# A helical minibinder against a ketosteroid isomerase-like protein

A protein surface that mixes greasy side chains with charged and polar ones sets a partner two tasks: burying the nonpolar groups and finding company for the polar ones it takes away from water. Here that surface belongs to a bacterial ketosteroid isomerase-like protein, and the partner is a 70-residue minibinder built around two helices.

Target sequence: MNKQVVFYFAGAINSHDVDRICSMMTEEHTFVDAHGNRVEGRDKMKAGWNAYFQLFPDYHIELTDIFENNGTVAAFGFAGGTYKGYKTPNNQNYWRLPAAWKAIVEDGKIKLWQVYADTKVVFEVMGKNG

Starting binder: NSSSSEEEEEIAERAARRLFFRLLLLIMNLAADSDDDEDDDRIIEEAVDLIHRLIHDFYRAAREEARAEQ

Computed backbone of the complex, before any changes:
């Protein structure tokens, strides 16, 4: 079931195992962030996930509800992390926000991973870190 | 309760979002072109540090520009 593929993908994300995350993507994987920026290609996303986990070493997602229709999966929950700021490591940089994801599953792999969230709190944390 | 101050912060936040993702995309392209995993790790680490510095500098510059226009 395509919901199960998305559940396992979230598990790979939460493990910070970038090789496993990428093994679950199609080669022409598309990521769309909460601002509409698109990243195309599994190889680019390998570097992107590595960089993201360095910025937020405890990044995690929590899927509370998940629905599917044909090859499309809608997931809802929360995302959170702590911004590892330049020379300012403390929990005051923690952020958590409600989020949703749209996934397209093709042949048991993630073809699209699109995030829906208001990221204001993340950039507030990054801007205040000093 | 200055609306000018709130507008300045919104402009800076929007600009920081664009800068962040453009820098991240550049990092991904540089790392994807590398054949050496150790070079990839170093590129990503240095670039993350650069992202942090540029984001903070950009917020500071945007606020200074808004003040100068007063």
């Amino acid at each position: 079931m395509n919901k199960q593929v998305v559940f396992y993908f979230a598990g790979a994300i939460n493990s910070h195992d970038v090789d496993r995350i990428c093994s679950m993507m199609t080669e022409e994987h598309t990521f769309v962030d909460a601002h509409g920026n698109r990243v195309e290609g599994r190889d680019k996303m390998k570097a992107g996930w590595n960089a993201y986990f360095q910025l937020f070493p405890d990044y995690h997602i929590e899927l509370t509800d998940i629905f599917e229709n044909n090859g499309t999966v809608a997931a809802f929950g929360f995302a959170g992390g702590t911004y590892k700021g330049y020379k300012t490591p403390n929990n005051q940089n923690y952020w958590r926000l409600p989020a949703a994801w749209k996934a397209i599953v093709e042949d048991g792999k993630i073809k699209l991973w699109q995030v829906y969230a208001d990221t204001k709190v993340v950039f507030e944390v990054m801007g205040k870190n000093g | 309760n200055s609306s000018s101050s709130e507008e300045e912060e919104e402009i800076a936040e929007r600009a920081a979002r664009r800068l962040f993702f453009r820098l991240l995309l550049l990092i991904m392209n540089l790392a994807a072109d590398s054949d050496d995993d150790e070079d990839d790790d170093r590129i990503i680490e240095e670039a993350v540090d650069l992202i942090h510095r540029l984001i903070h500098d950009f917020y500071r510059a945007a606020r200074e520009e808004a003040r100068a226009e007063q």

Nothing here is measured in the laboratory; all structures and effects on binding are computed predictions. Every change is made in the binder, and each step is compared with the current lead, the best design so far. At the outset that is the starting binder, which the calculation cannot place reliably on the target.

## Positions along the two helices

Step 1 makes R17K and M28A in the first helix and V48S in the second, and the design ranks worse. Two nonpolar side chains shrink, but neither version has a dependable binding mode, so contacts offer no explanation.

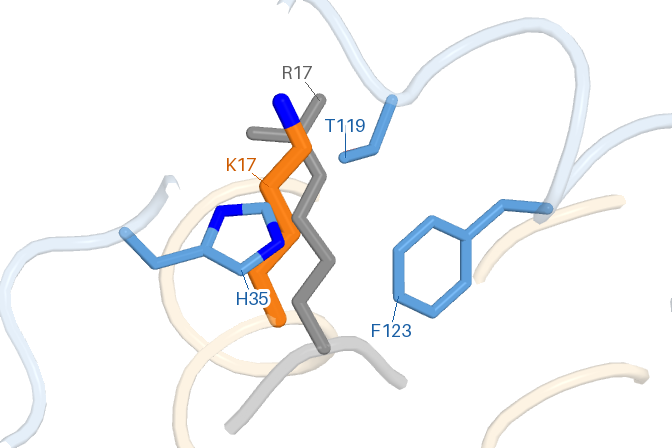
R17K beside target H35, T119 and F123, with the old side chain gray, the new one orange and the target's residues blue. Throughout, dashed lines are the polar contacts of just the one model drawn; a bond that most other predictions lack is treated as absent in the text.

Step 2 tries E13H and F21G in the first helix with E45G in the second, and predicted binding is weaker. Glycine removes a side chain and tends to loosen a helix, though with the placement still uncertain this is only a possible cause. The starting binder stays.

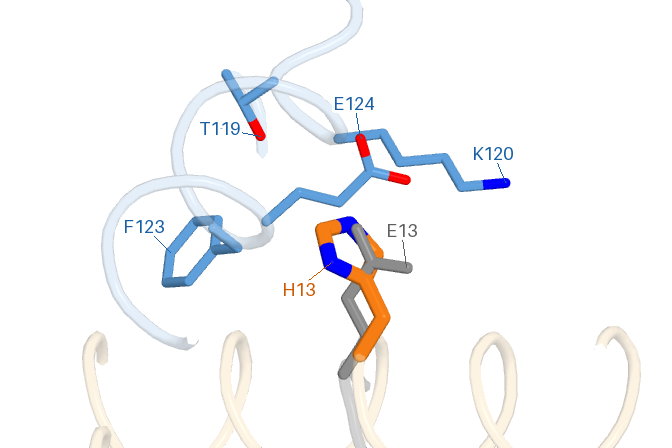
E13H near target T119, K120, F123 and E124.

Step 3 makes H52L alone, in the second helix, and the design is predicted to bind much more tightly. The binder now takes a defined position, with L52 resting against target L55 and the loop from Y83 through K84 and G85 to Y86. Leucine probably suits this partly aromatic niche because, unlike histidine, it has no polar atoms to satisfy when buried. This design becomes the current lead.

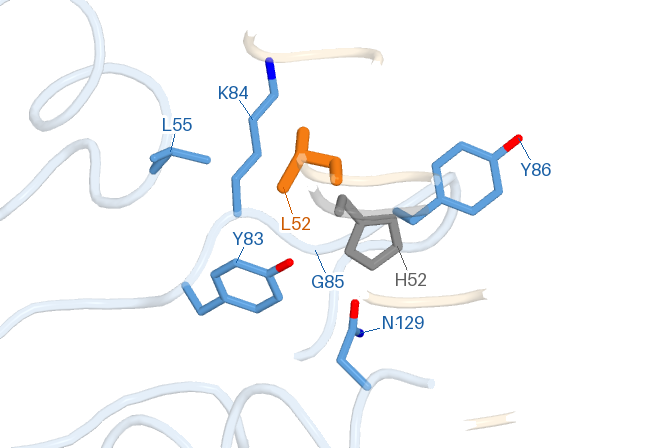
H52L among target L55, Y83, K84, G85, Y86 and N129.

## Around target F123 and the central helix

Step 4 combines F20V, F21Y and Y59F, and computed binding goes down. Binder F20 lies against target L55, F123 and M126, whereas valine only grazes F123. Y21 trades contact with target V39 for a hydrogen bond to the R38 backbone, and F59 cannot make the tyrosine's bond to the F123 backbone. Thinner nonpolar packing is a plausible cause, and the set is dropped.

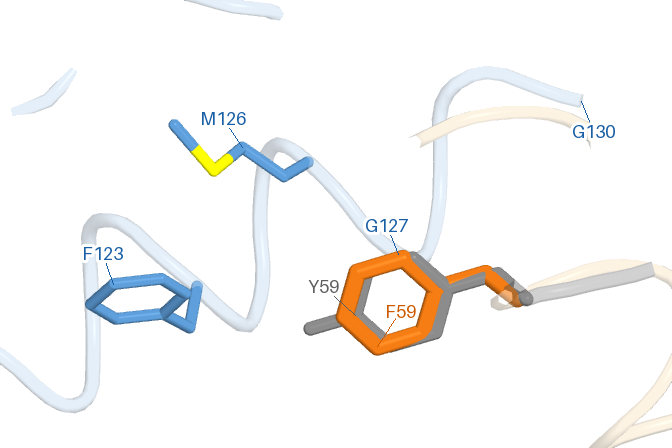
Y59F beside target F123, M126, G127 and G130.

Step 5 introduces R17D, F20W and E45N, which the calculation strongly disfavors. The complex loses its defined arrangement. Aspartate is probably too short to follow binder R17 along target H35 and F123, and tryptophan may crowd the space F20 fills. Binder E45 only brushes target Q54 in the current lead, but its replacement cannot be cleared of blame.

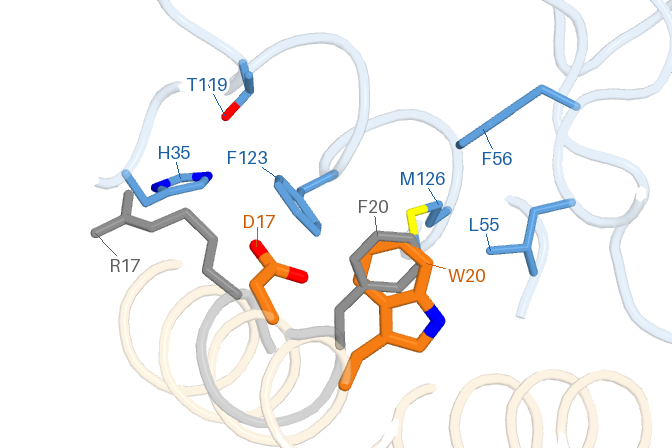
F20W and R17D near target H35, L55, F56, F123 and M126.

Step 6 makes R17K, F20S and D37E, and predicted binding is far weaker. Again no reliable placement emerges. Lysine keeps the charge but lacks the flat guanidinium group, while serine offers little to target L55, F123 and M126. Either could matter more than lengthening binder D37, which scarcely reaches target K46.

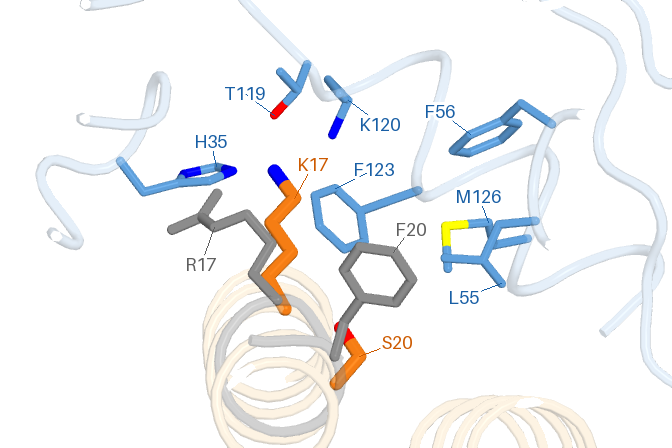
R17K and F20S near target H35, L55, F56, F123 and M126.

Step 7 pairs L24M with D40H, and the design ranks better. In the first helix, L24 only skims target A51 and L55, but the flexible methionine settles over G48 and A51, whose small size leaves room for it. In the second, D40 has no lasting partner, whereas histidine lies against target K46 and A47 and hydrogen-bonds to N50. Either gain could be responsible, and both changes enter the current lead.

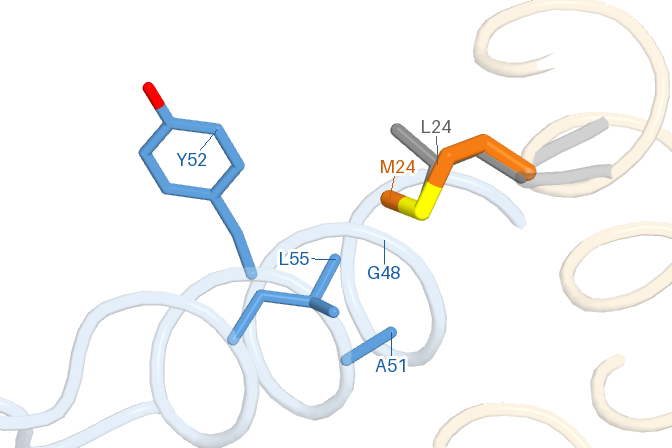
L24M beside target G48, A51, Y52 and L55.

Step 8 tries R17F, D37Y and R53W, and computed binding falls sharply. F17 still meets target H35 and F123, and W53 still meets Y86, as the arginines do. Y37 gives up the aspartate's slight touch on target K46. These contacts do not explain so large a fall, though the aromatic rings evidently find no new partners. None is kept.

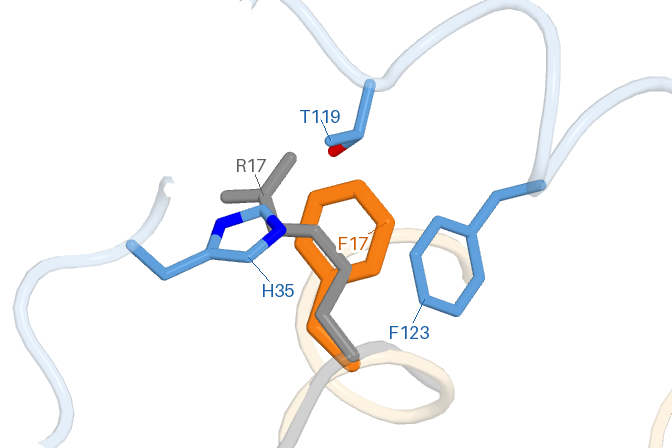
R17F beside target H35, T119 and F123.

Step 9 makes E7R, E13R and F21W in the first helix, and the calculation favors the result. Position 7 stays clear of the target. Binder E13 forms a salt bridge with target K120 but sits near the like-charged E124; arginine accepts a like charge at K120 and lies along K120, F123 and E124. The broader W21 covers target V39 as well as N37. Binder R17 also gains a hydrogen bond to target H35, and binder I51 reaches target L55. Added packing may outweigh the lost salt bridge, and all three changes are carried forward.

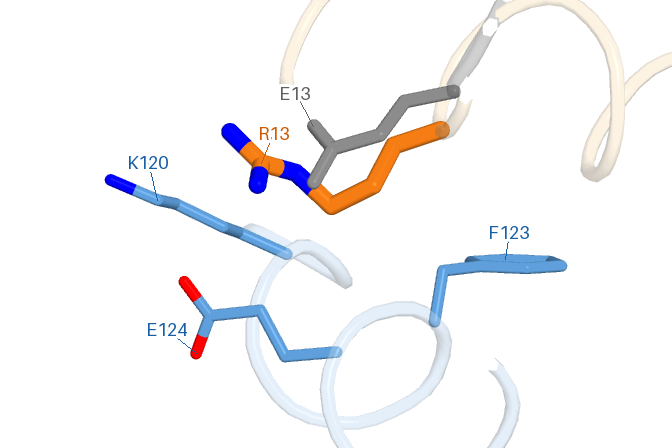
E13R beside target K120, F123 and E124.

Step 10 combines A16Y, H40N and Y59F, and the design ranks far worse. Y16 makes fuller contact with target F123 than alanine does, but N40 loses the histidine's hold on target K46 and N50, and F59 lacks the backbone hydrogen bond. Packing by binder R13, M24 and I51 also thins, suggesting a shift across the interface that cannot be assigned to one change.

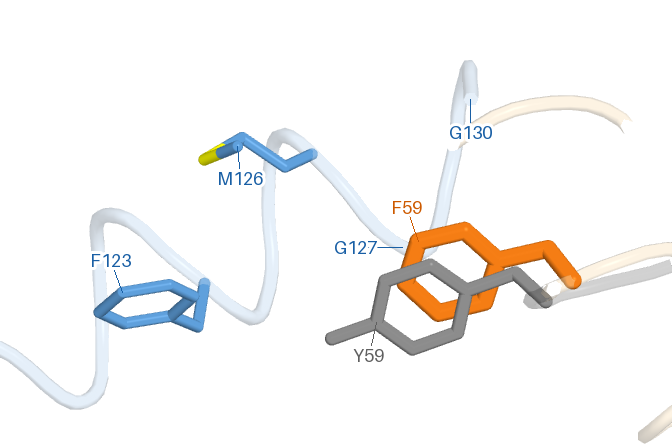
Y59F near target F123, M126, G127 and G130.

Step 11 introduces A16D, W21N and I44V, and the design is predicted to bind much more weakly. D16 brings a charge to the edge of target F123, M126 and G127. N21 only brushes target D33, H35 and N37, leaving V39 without the tryptophan's cover. Since V44 keeps the isoleucine's contacts with target A47, N50 and A51, the other two changes are the likelier causes.

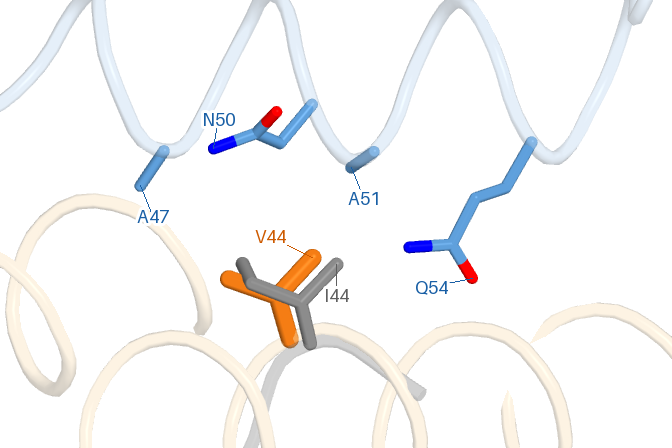
I44V beside target A47, N50, A51 and Q54.

Step 12 pairs A31I with Y59H, and predicted binding is much weaker. The binder can no longer be placed with confidence. Isoleucine may be too bulky where binder A31 just reaches target A47, or histidine too polar to replace the ring against target M126 and G127. The current lead is unchanged.

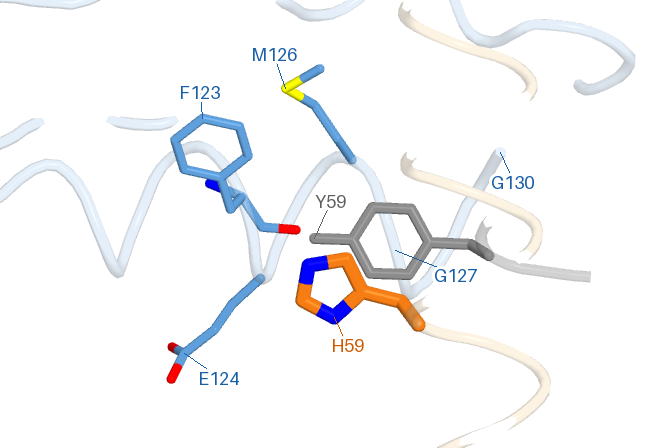
Y59H near target F123, E124, M126, G127 and G130.

## Around target K44 and the rim of the site

Step 13 makes M28V alone, and computed binding goes down. This first-helix methionine spans target V39, K44, A47 and G48, while valine reaches only K44 and A47. Binder M24 also slips from target G48 toward L55, and H40 leaves target N50. The position appears to need a long side chain that can bridge the target's strand and helix, so methionine stays.

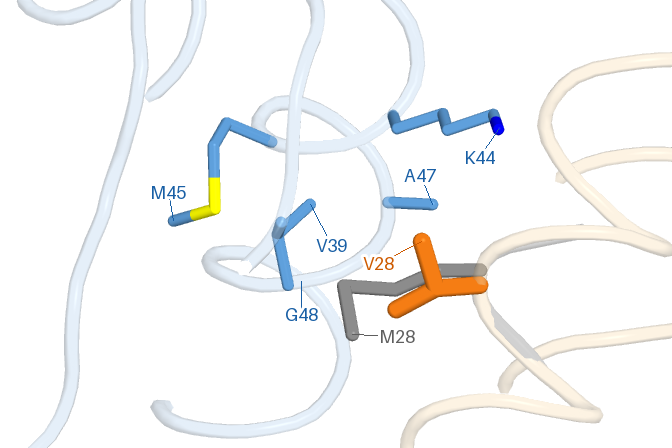
M28V among target V39, K44, M45, A47 and G48.

Step 14 tests D33A, and predicted binding is essentially unchanged. Neither residue at this end of the first helix holds a contact with the target, which fits the indifference. The current lead keeps aspartate.

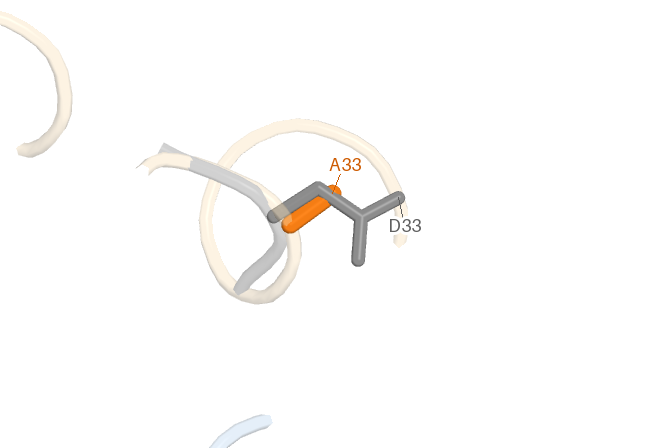
D33A, with no target residue close enough to be drawn.

Step 15 makes N29D, E45D and A47G, and the design is predicted to bind more tightly. The hydrogen bond from binder N29 to target K44 becomes a salt bridge, and the shorter D45 hydrogen-bonds to target Q54, which glutamate only grazes. Binder position 47 has no steady partner either way. Better polar pairing may offset the loss of contact between binder M24 and target G48, and all three changes are kept.

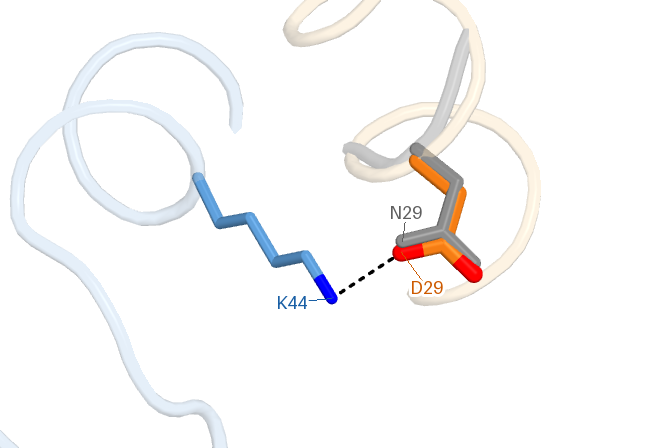
N29D beside target K44.

Step 16 combines L25K, I44V and Y59F, and predicted binding is stronger. K25 gives up the leucine's faint contact with target V39, perhaps usefully replacing exposed grease with a charge. V44 retains target A47, N50 and A51, and binder M24 returns to target G48. F59 still covers target M126 and G127, without the bond to the F123 backbone. Contacts explain the gain only in part, but I44V and Y59F, both seen earlier in disfavored sets, are tolerated in this company. The design becomes the current lead.

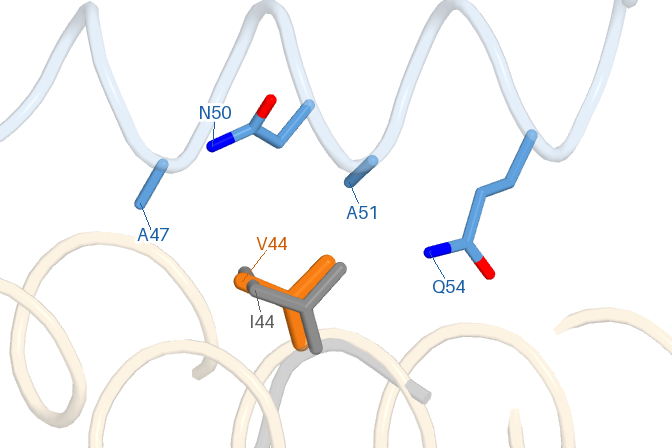
I44V near target A47, N50, A51 and Q54.

Step 17 tries F20L, D29T and R53L, and the design ranks about the same. L20 keeps target F123 but loses L55 and M126, T29 forfeits the salt bridge with target K44, and L53 still meets target Y86. Binder H56 gains a backbone hydrogen bond with target G130, while R60 and R63 lose that residue. The contacts leave it unclear why these losses cost so little, and the changes are not adopted.

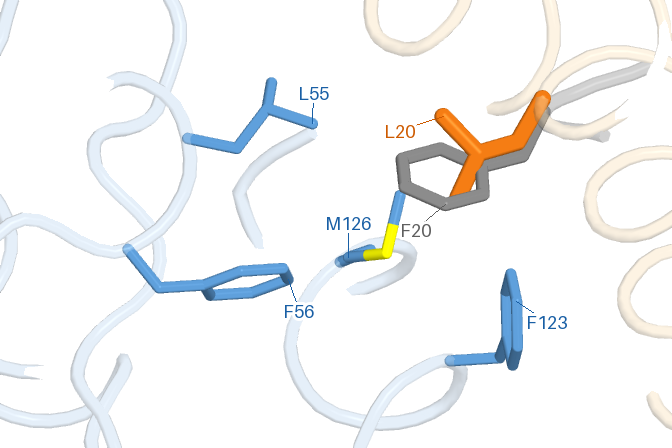
F20L among target L55, F56, F123 and M126.

## The whole interface

The best design is the one from step 16, which ranks far better than the start and has a confidently predicted interface.

Final binder: NSSSSEREEEIARRAARRLFWRLMKLIMDLAADSDDDEDHDRIVDEGVDLILRLIHDFFRAAREEARAEQ

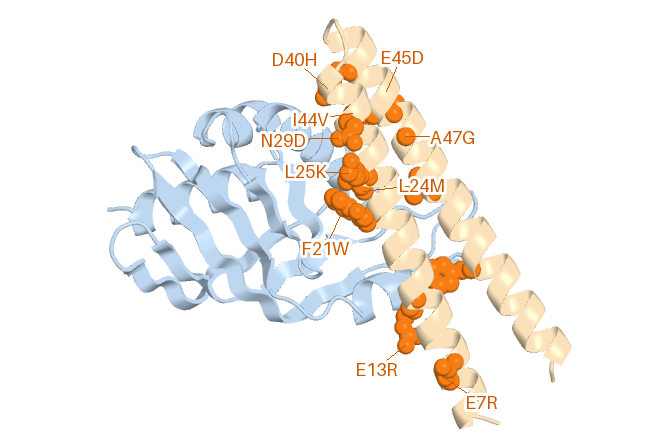
The final complex, with the target pale blue, the binder pale orange and side chains that differ from the start as orange spheres.

The predictions favor a nonpolar center. The clearest evidence, from single changes, supports leucine at binder position 52, against target L55 and the Y83 to Y86 loop, and the long methionine at 28, reaching from target V39 to G48. Grouped changes suggest methionine at 24 over target G48 and A51, tryptophan at 21 over target N37 and V39, and phenylalanine or tyrosine at 59 against target M126 and G127. Position 20, facing target F123, appears to want a fairly large nonpolar residue, either phenylalanine or possibly leucine.

Around that center, the favored designs carry arginines at 13 and 17 along target F123 and histidine at 40 beside target K46 and N50. Aspartates at 29 and 45 pair with target K44 and Q54, although the salt bridge may be dispensable.

The calculation advises against histidine at 52 and a short side chain at 28. With less certainty, it disfavors replacing R17 or H40, putting small polar residues at 20 or 21, and adding bulk at 16 or 31.